Minibinder substitutions against a thiamine-binding protein domain

The target is a thiamine-binding protein domain-containing protein from Synergistales.

Target sequence: MPVRPSGCRRKRVKQGRREEKIPERERGIPVCSLEKTMTCELSFLPIQAEDYSSEVKKVLSMIKNSGLEHIVGDMSTTVRGDPQTVWSLVEAIYDSMFTQCRFVLDIRVSNVCGCN

Starting binder: GSIDNLSEEELNEIIKELIEELKRKAKEKGDPILYIRAGRMTRAIESMGFSKEDLRSIIKMLRKWIKELDS

Backbone model:
């Protein structure tokens, strides 16, 4: 899956095509991506008395190995990318951790890409 | 341990007290991340329907968090 940057603005793709000049009013239209992008905040909360650092490390490893753009924060990790890939990651975390510990997995999803 | 025989109501009372202590310590230390952690635990307890065993685990977790702040 190609990684699409979530920048505020993208330049028009002009290569390989013949187009009429784009009016200035179209320059003002936000263009995030030609493909769907999902932003998802994941917060994995283990519910166990024993040390859970290995369980947290497993979840972080799955996120890092997903190939999705991600930012690890103090309280959660945010991923961004193709919605099918994001949902597959969420499912993989749940299924993999189901037998490892009791947990709550908080999920917040959005189609806001930072451009608009 | 001493919480093994408590009722659900008694376990929730202990949790409520521990969360308030954690919030107080977070305010005292100026620690907004700790406030957020306490809030996430509160929401989980209110929404997830935890068993008594889960509630006991939560108590032990909260006691560890508070102990770590005091060291």
């Amino acid at each position: 899956m190609p990684v699409r940057p979530s920048g505020c603005r993208r330049k028009r793709v002009k290569q390989g095509r013949r187009e009429e000049k784009i009016p200035e009013r179209e320059r003002g239209i936000p263009v995030c991506s030609l493909e769907k992008t999902m932003t998802c905040e994941l917060s994995f909360l283990p519910i166990q008395a024993e040390d859970y650092s290995s369980e947290v490390k497993k979840v972080l490893s799955m996120i890092k190995n997903s190939g999705l753009e991600h930012i690890v924060g103090d309280m959660s990790t945010t991923v961004r990318g193709d919605p099918q890939t994001v949902w597959s990651l969420v499912e993989a975390i749940y299924d993999s951790m189901f037998t490892q510990c009791r947990f709550v997995l908080d999920i917040r999803v959005s189609n806001v890409c930072g451009c608009n | 341990g001493s919480i093994d025989n408590l009722s659900e109501e008694e376990l929730n009372e202990i949790i409520k007290e521990l969360i308030e202590e954690l919030k107080r310590k977070a305010k005292e230390k100026g620690d907004p991340i700790l406030y957020i952690r306490a809030g996430r635990m509160t929401r989980a307890i209110e929404s997830m329907g935890f068993s008594k065993e889960d509630l006991r685990s939560i108590i032990k977790m909260l006691r560890k968090w508070i102990k770590e702040l005091d060291s």

All structures and binding outcomes here are computed predictions, with no affinity measurements behind them.

1. Q: What does I58->D do in the binder's third helix? A: It is predicted to weaken binding, so the starting design remains the baseline. I58 rests against target I47, whereas the variant cannot be placed reliably on the target. A charged carboxylate probably suits this hydrophobic spot poorly.

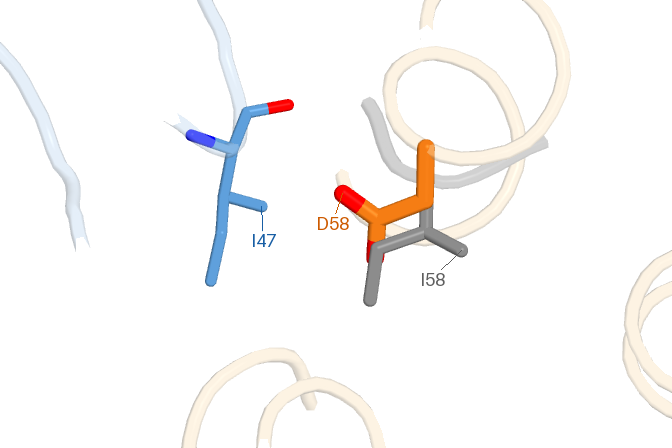
I58->D beside target I47, with the old side chain gray, the new one orange and target residues blue. Here and below, any dashes link polar atoms that lie close in one sampled model; some don't hold up in repeat predictions, and the text doesn't count them.

2. Q: What about M41->F in the binder's second helix, with M48->S and F50->M in the following loop? A: This variant scores below the baseline and is dropped. M41 lies against target L45 and I47, F50 covers I47 and V104, and M48 grazes V104. Reshaping this nonpolar cluster may spoil its fit, but the variant's pose is too uncertain to single out a substitution.

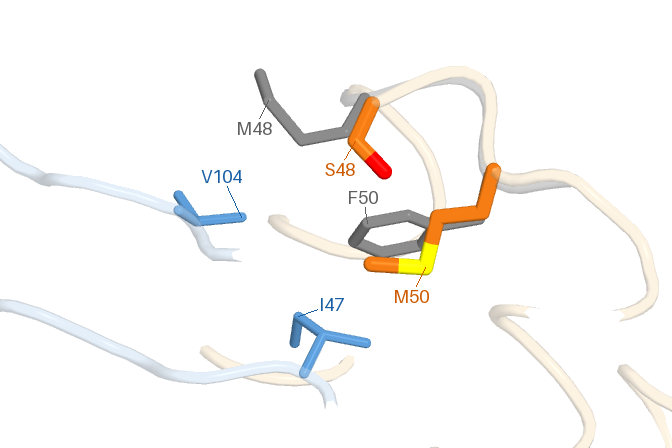
F50->M and M48->S near target I47 and V104, overlaid on the baseline's pose.

3. Q: How does the binder fare with M48->F and F50->L in the loop, plus M61->R in the third helix? A: It is expected to be a weaker binder, and the baseline stays. No dependable pose emerges. Leucine offers target I47 and V104 less surface than F50, while arginine brings charge to where M61 meets target I47, Q48 and Y52. Either could matter, as could the bulkier F48.

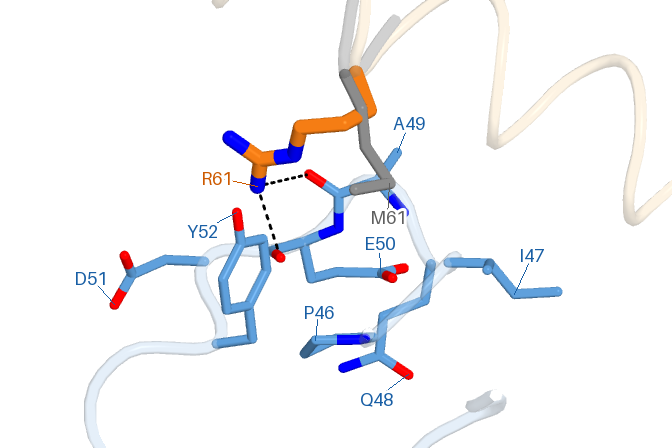
M61->R near target residues P46 through Y52.

4. Q: What happens with I36->A, R40->K and M41->Y, all in the second helix? A: The variant is predicted to bind more tightly and becomes the baseline. Y41 keeps methionine's contact with target L45 and trades the one with I47 for a hydrogen bond to the P46 backbone. K40 retains the hydrogen bond to target S43 and touches L45 and M75, but loses arginine's salt bridge to E41 and bond to the M75 backbone. A36 gives up contact with M75, while binder K64 gains a bond to the target's E50 backbone. The new hydrogen bonds may outweigh the losses, though no substitution is isolated.

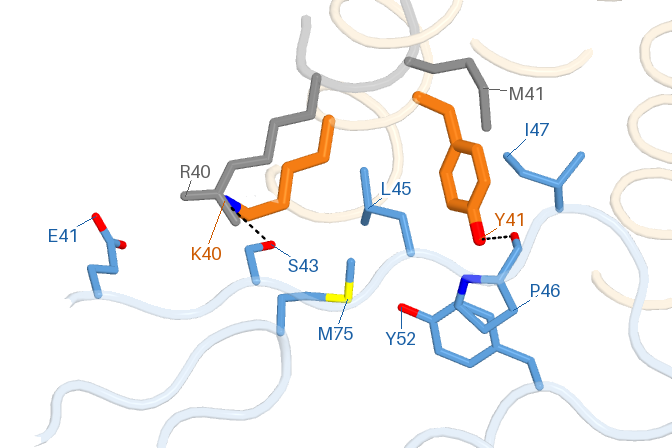
R40->K and M41->Y among target E41, S43, L45, P46, I47, Y52 and M75.

5. Q: What is the effect of A44->F in the second helix? A: The predicted effect is negative, and alanine stays. A44 only brushes target L45 and V104, and with phenylalanine the complex has no reliable pose. The gap may be too narrow for a ring.

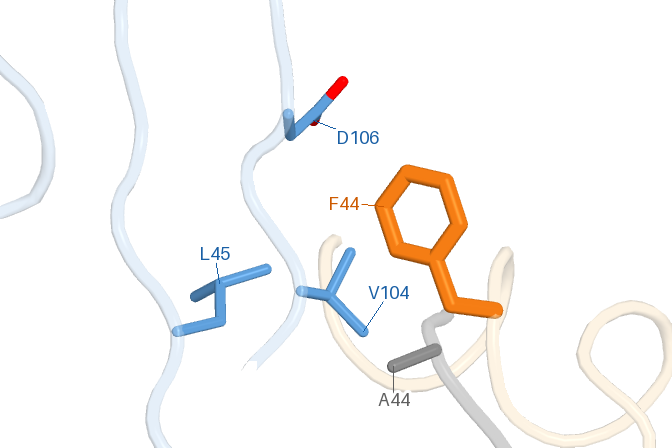
A44->F near target L45, V104 and D106.

6. Q: How does P32->K, early in the second helix, compare? A: It scores far above the baseline and is carried forward. P32 has no lasting target contact, and K32 merely grazes target D74. Elsewhere, binder A36 reaches D74, K40 hydrogen-bonds to the target's M75 backbone and S57 to target Q48, although K64 loses its bond. With so little direct contact, the benefit may come from removing proline and letting the helix settle differently.

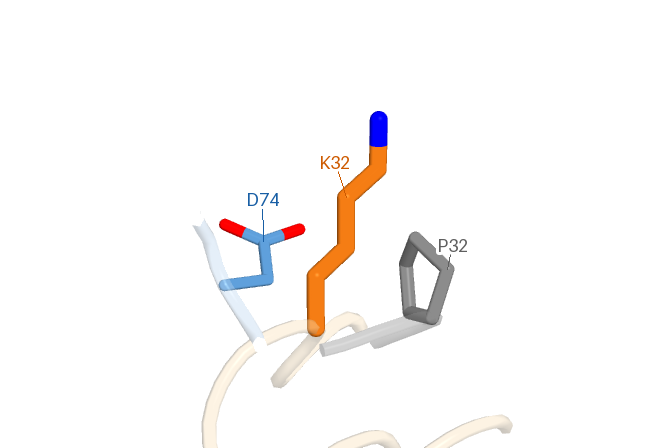
P32->K beside target D74.

7. Q: What does the neighboring substitution I33->Y do? A: It is predicted to weaken binding greatly, so I33 is kept. Both side chains lie against target D74, and binder K64 even regains its bond to the target's E50 backbone. The contacts do not explain the drop, though the ring may be too bulky here.

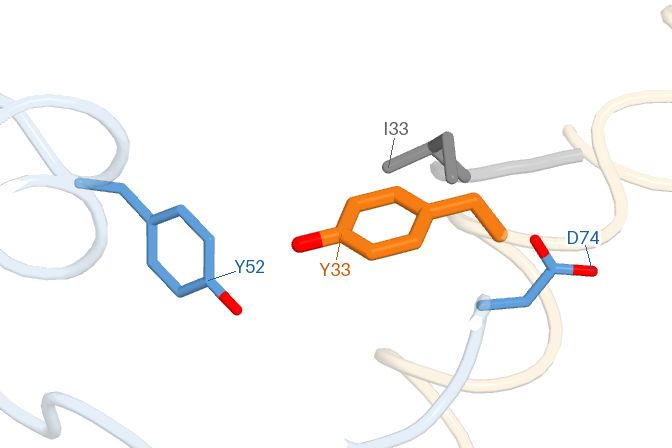
I33->Y with target Y52 and D74.

8. Q: And R37->I, a turn further along the helix? A: This variant is predicted to bind much more weakly and is set aside. R37 leans on target Y52, which the shorter isoleucine hardly reaches. Binder A36 also loses target D74, K40 its bond to the M75 backbone, and D54 its packing against target R102. These scattered losses suggest a shifted fit in this particular baseline.

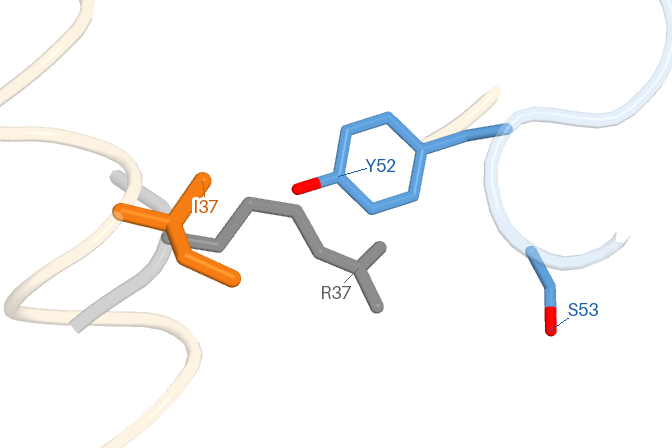
R37->I near target Y52 and S53.

9. Q: What follows from F50->V in the loop, with D54->E and S57->D in the third helix? A: The variant scores far below the baseline, which stands. F50 covers target I47 and V104, D54 forms a salt bridge with target R102, and both D54 and S57 hydrogen-bond to target Q48. The variant's placement is uncertain. A smaller hydrophobe, a longer acid and an added charge could each disturb this patch.

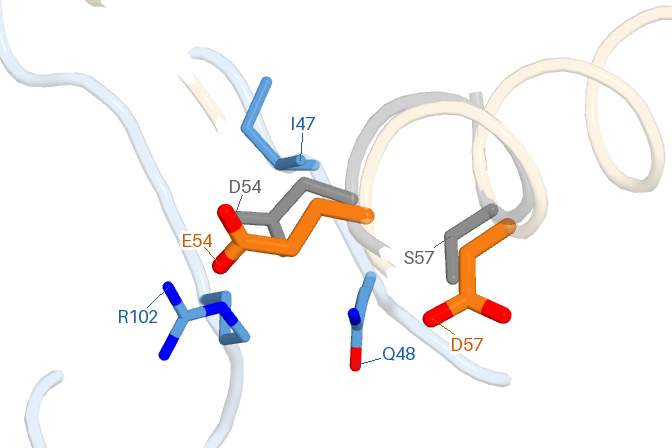
D54->E and S57->D near target I47, Q48 and R102, overlaid on the baseline's pose.

10. Q: How do R37->Q and R43->V in the second helix combine with F50->Y in the loop? A: The result is expected to be a far weaker binder and is discarded. Before the change, R37 touches target Y52, R43 skims D106, and F50 sits on I47 and V104. Afterwards there is no trustworthy pose. Losing two positive charges or adding a hydroxyl at a nonpolar patch might be responsible.

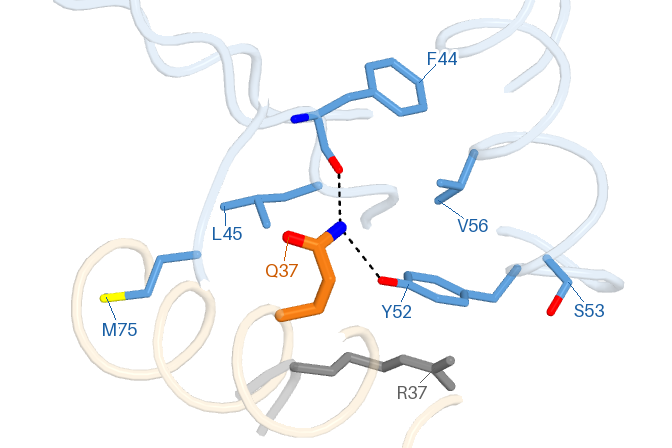
R37->Q near target F44, L45, Y52, S53, V56 and M75.

11. Q: What does I45->L do in the second helix? A: The predicted effect is strongly negative, so isoleucine remains. Neither residue makes steady contact with the target. However, binder A36 loses target D74, K40 loses M75, and R43 comes close to the like-charged target R108. The effect appears indirect, perhaps reflecting how this baseline's helices pack together.

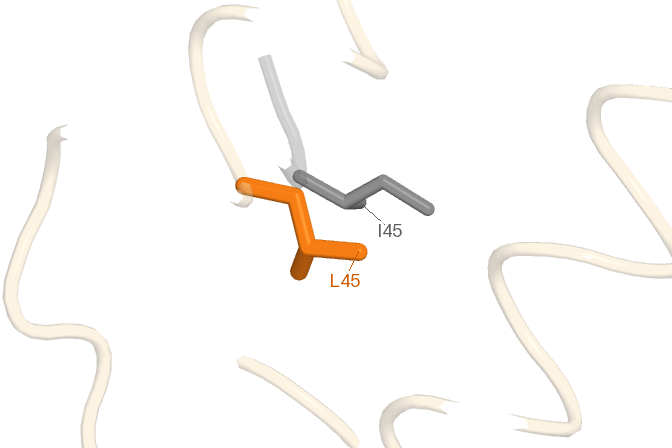
I45->L, with no target residue close enough to draw.

12. Q: What about G1->S at the N-terminus, G39->I in the second helix and W65->F in the third? A: Together they are predicted to strengthen binding, giving a new baseline. I39 adds a hydrophobic contact with target M75 that glycine lacks, F65 stays against target Y52 as tryptophan does, and S1 remains off the interface. Binder M61 moves from target I47 to Y52 and K64 bonds to the E50 backbone again, while the K40 bond to M75 and the S57 bond to Q48 disappear. I39 is a plausible contributor, also because glycine tends to destabilize helices, but it is not tested alone.

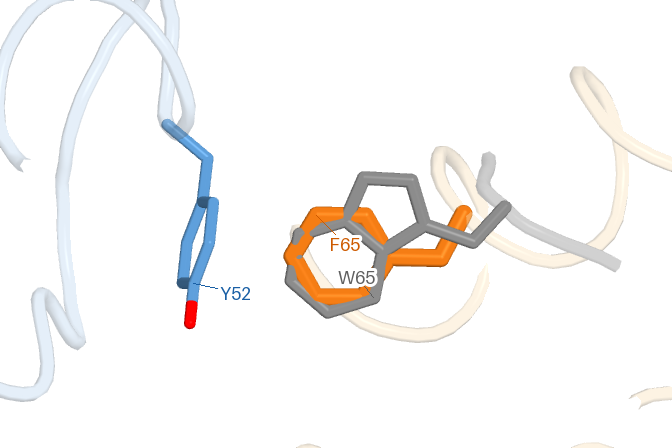
W65->F beside target Y52.

13. Q: How does the binder respond to R37->F and A44->N in the second helix, with M48->P in the loop? A: It is predicted to bind far more weakly, and the baseline is unchanged. F37 still meets target Y52, and N44 packs against target L45 and V104 while hydrogen-bonding to D106. P48 loses only a faint touch on V104. The contacts alone do not account for this, but a polar amide against nonpolar residues or a stiffened loop could be costly.

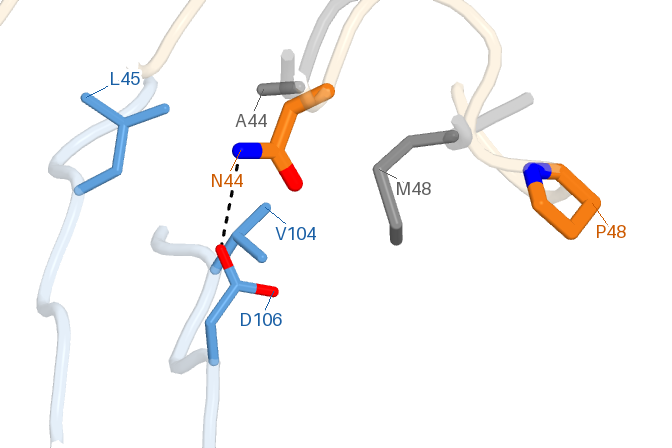
A44->N and M48->P near target L45, V104 and D106.

14. Q: What comes of K40->V in the second helix, plus M61->W and K64->F in the third? A: This combination scores far below the baseline and is not kept. K40 hydrogen-bonds to target S43 and the F44 backbone, K64 bonds to the E50 backbone, and M61 fits against target A49 and Y52. The variant lacks a credible pose. Valine and phenylalanine side chains cannot donate those bonds, and tryptophan may crowd the site.

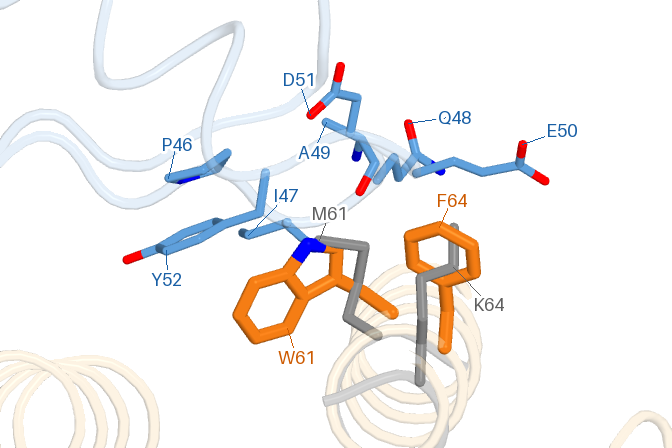
M61->W and K64->F near target residues P46 through Y52.

15. Q: What does Y41->F, which removes one hydroxyl from the second helix, do? A: It is predicted to weaken binding sharply, so tyrosine stays. Y41 packs against target L45 and Y52 and hydrogen-bonds to the P46 backbone, whereas F41 just skims P46 and I47. Binder A36, R37 and I39 lose contacts too. This single substitution suggests that the hydroxyl anchors the ring and helps seat the whole helix.

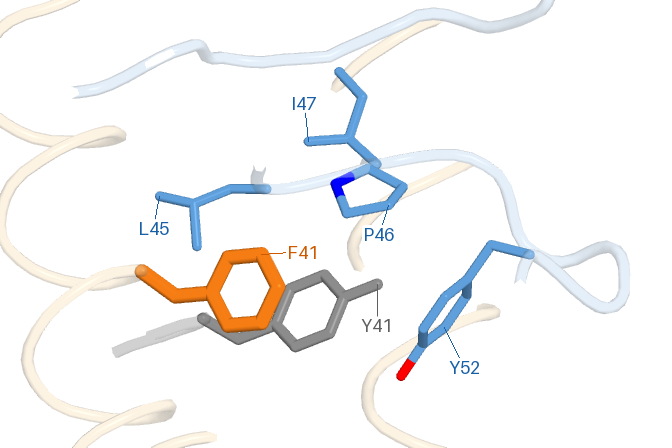
Y41->F among target L45, P46, I47 and Y52.

16. Q: What if R37->I and I45->L in the second helix are joined by G49->P in the loop? A: Predicted binding is about the same, and the baseline is retained. I37 now rests on target Y52, L45 and P49 of the binder make no steady target contact, and M48 gains packing against target V104. The first two substitutions each score far lower on the earlier baseline, so their effects seem to depend on context: the newer baseline, the proline or their pairing may compensate.

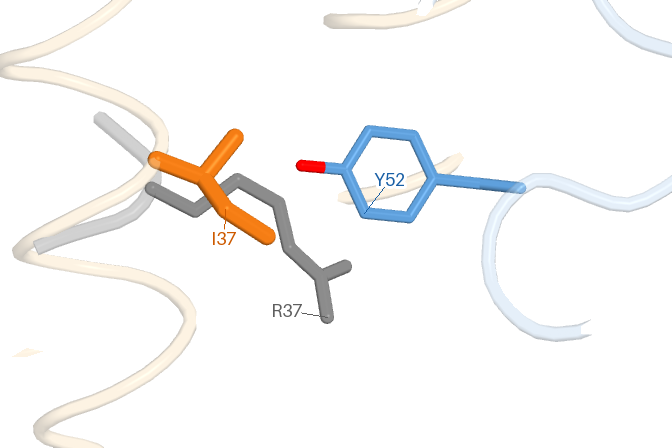
R37->I beside target Y52.

17. Q: How does K32->Y, early in the second helix, fare? A: It scores roughly level with the baseline, and lysine is kept. Both residues only graze target D74. A positive charge therefore seems unnecessary here, which supports the idea that the gain from P32->K comes from removing proline.

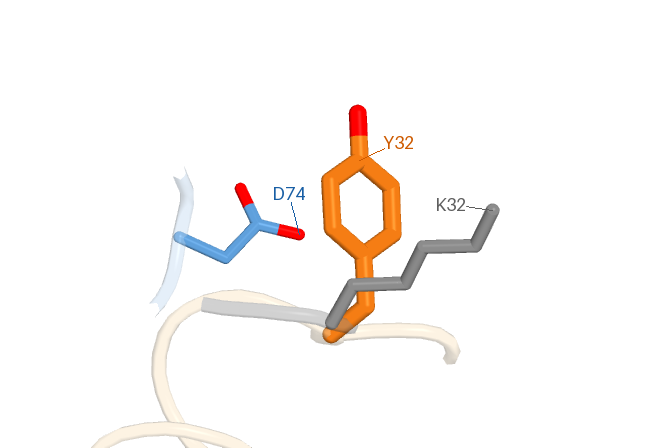
K32->Y beside target D74.

18. Q: What does I33->V do at the next position? A: The predicted effect is essentially neutral, and I33 stays. Isoleucine and valine both touch target D74 only lightly. Set beside I33->Y, this suggests that the position tolerates a smaller branched side chain more readily than a large ring.

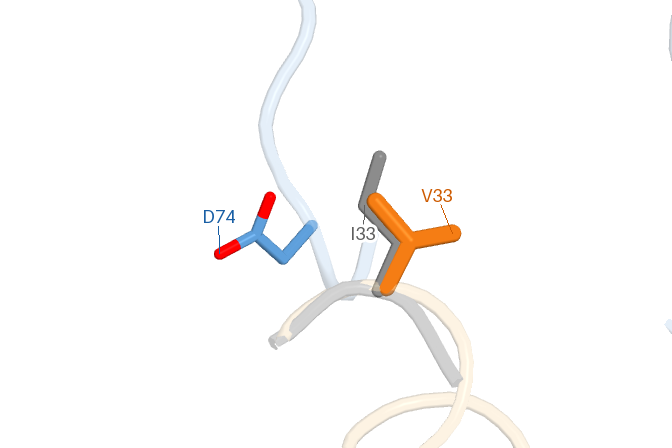
I33->V beside target D74.

The best design overall is variant 12, which carries G1->S, P32->K, I36->A, G39->I, R40->K, M41->Y and W65->F. It is predicted to bind much more tightly than the starting binder, with a confidently modelled interface.

Final binder: SSIDNLSEEELNEIIKELIEELKRKAKEKGDKILYARAIKYTRAIESMGFSKEDLRSIIKMLRKFIKELDS

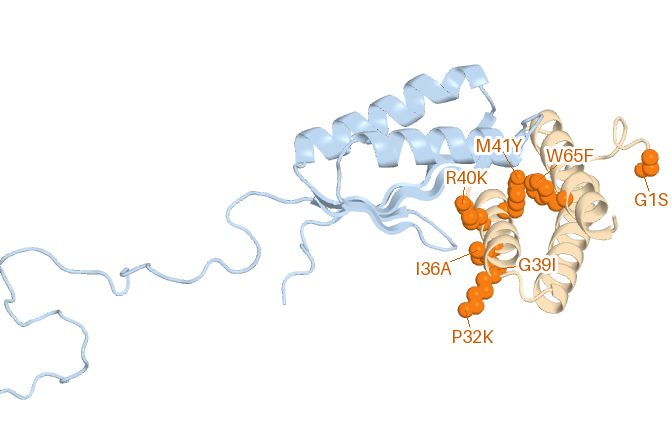
The final complex, with the target pale blue, the binder pale orange and side chains that differ from the start shown as orange spheres.

The predictions favor a binder that covers the target's nonpolar strand residues and hydrogen-bonds to the nearby backbone. The clearest preference is tyrosine at binder position 41, packing against target L45 and Y52 and bonding to the P46 backbone. Hydrophobic binder residues surround it: F50 and I58 on target I47, M61 and F65 on Y52, and A36 and I39 on M75. Polar contacts come from binder K40 to target S43 and the F44 backbone, D54 to R102, and K64 to the E50 backbone, though these positions are changed only in combinations.

The predictions also favor a small residue at binder position 44, isoleucine or valine at 33, and lysine or tyrosine over proline at 32. They argue against aspartate at 58, bulky rings at 33 or 44, and removing the hydroxyl at 41. Substitutions at 37 and 45 call for caution, since their predicted cost varies with the rest of the binder.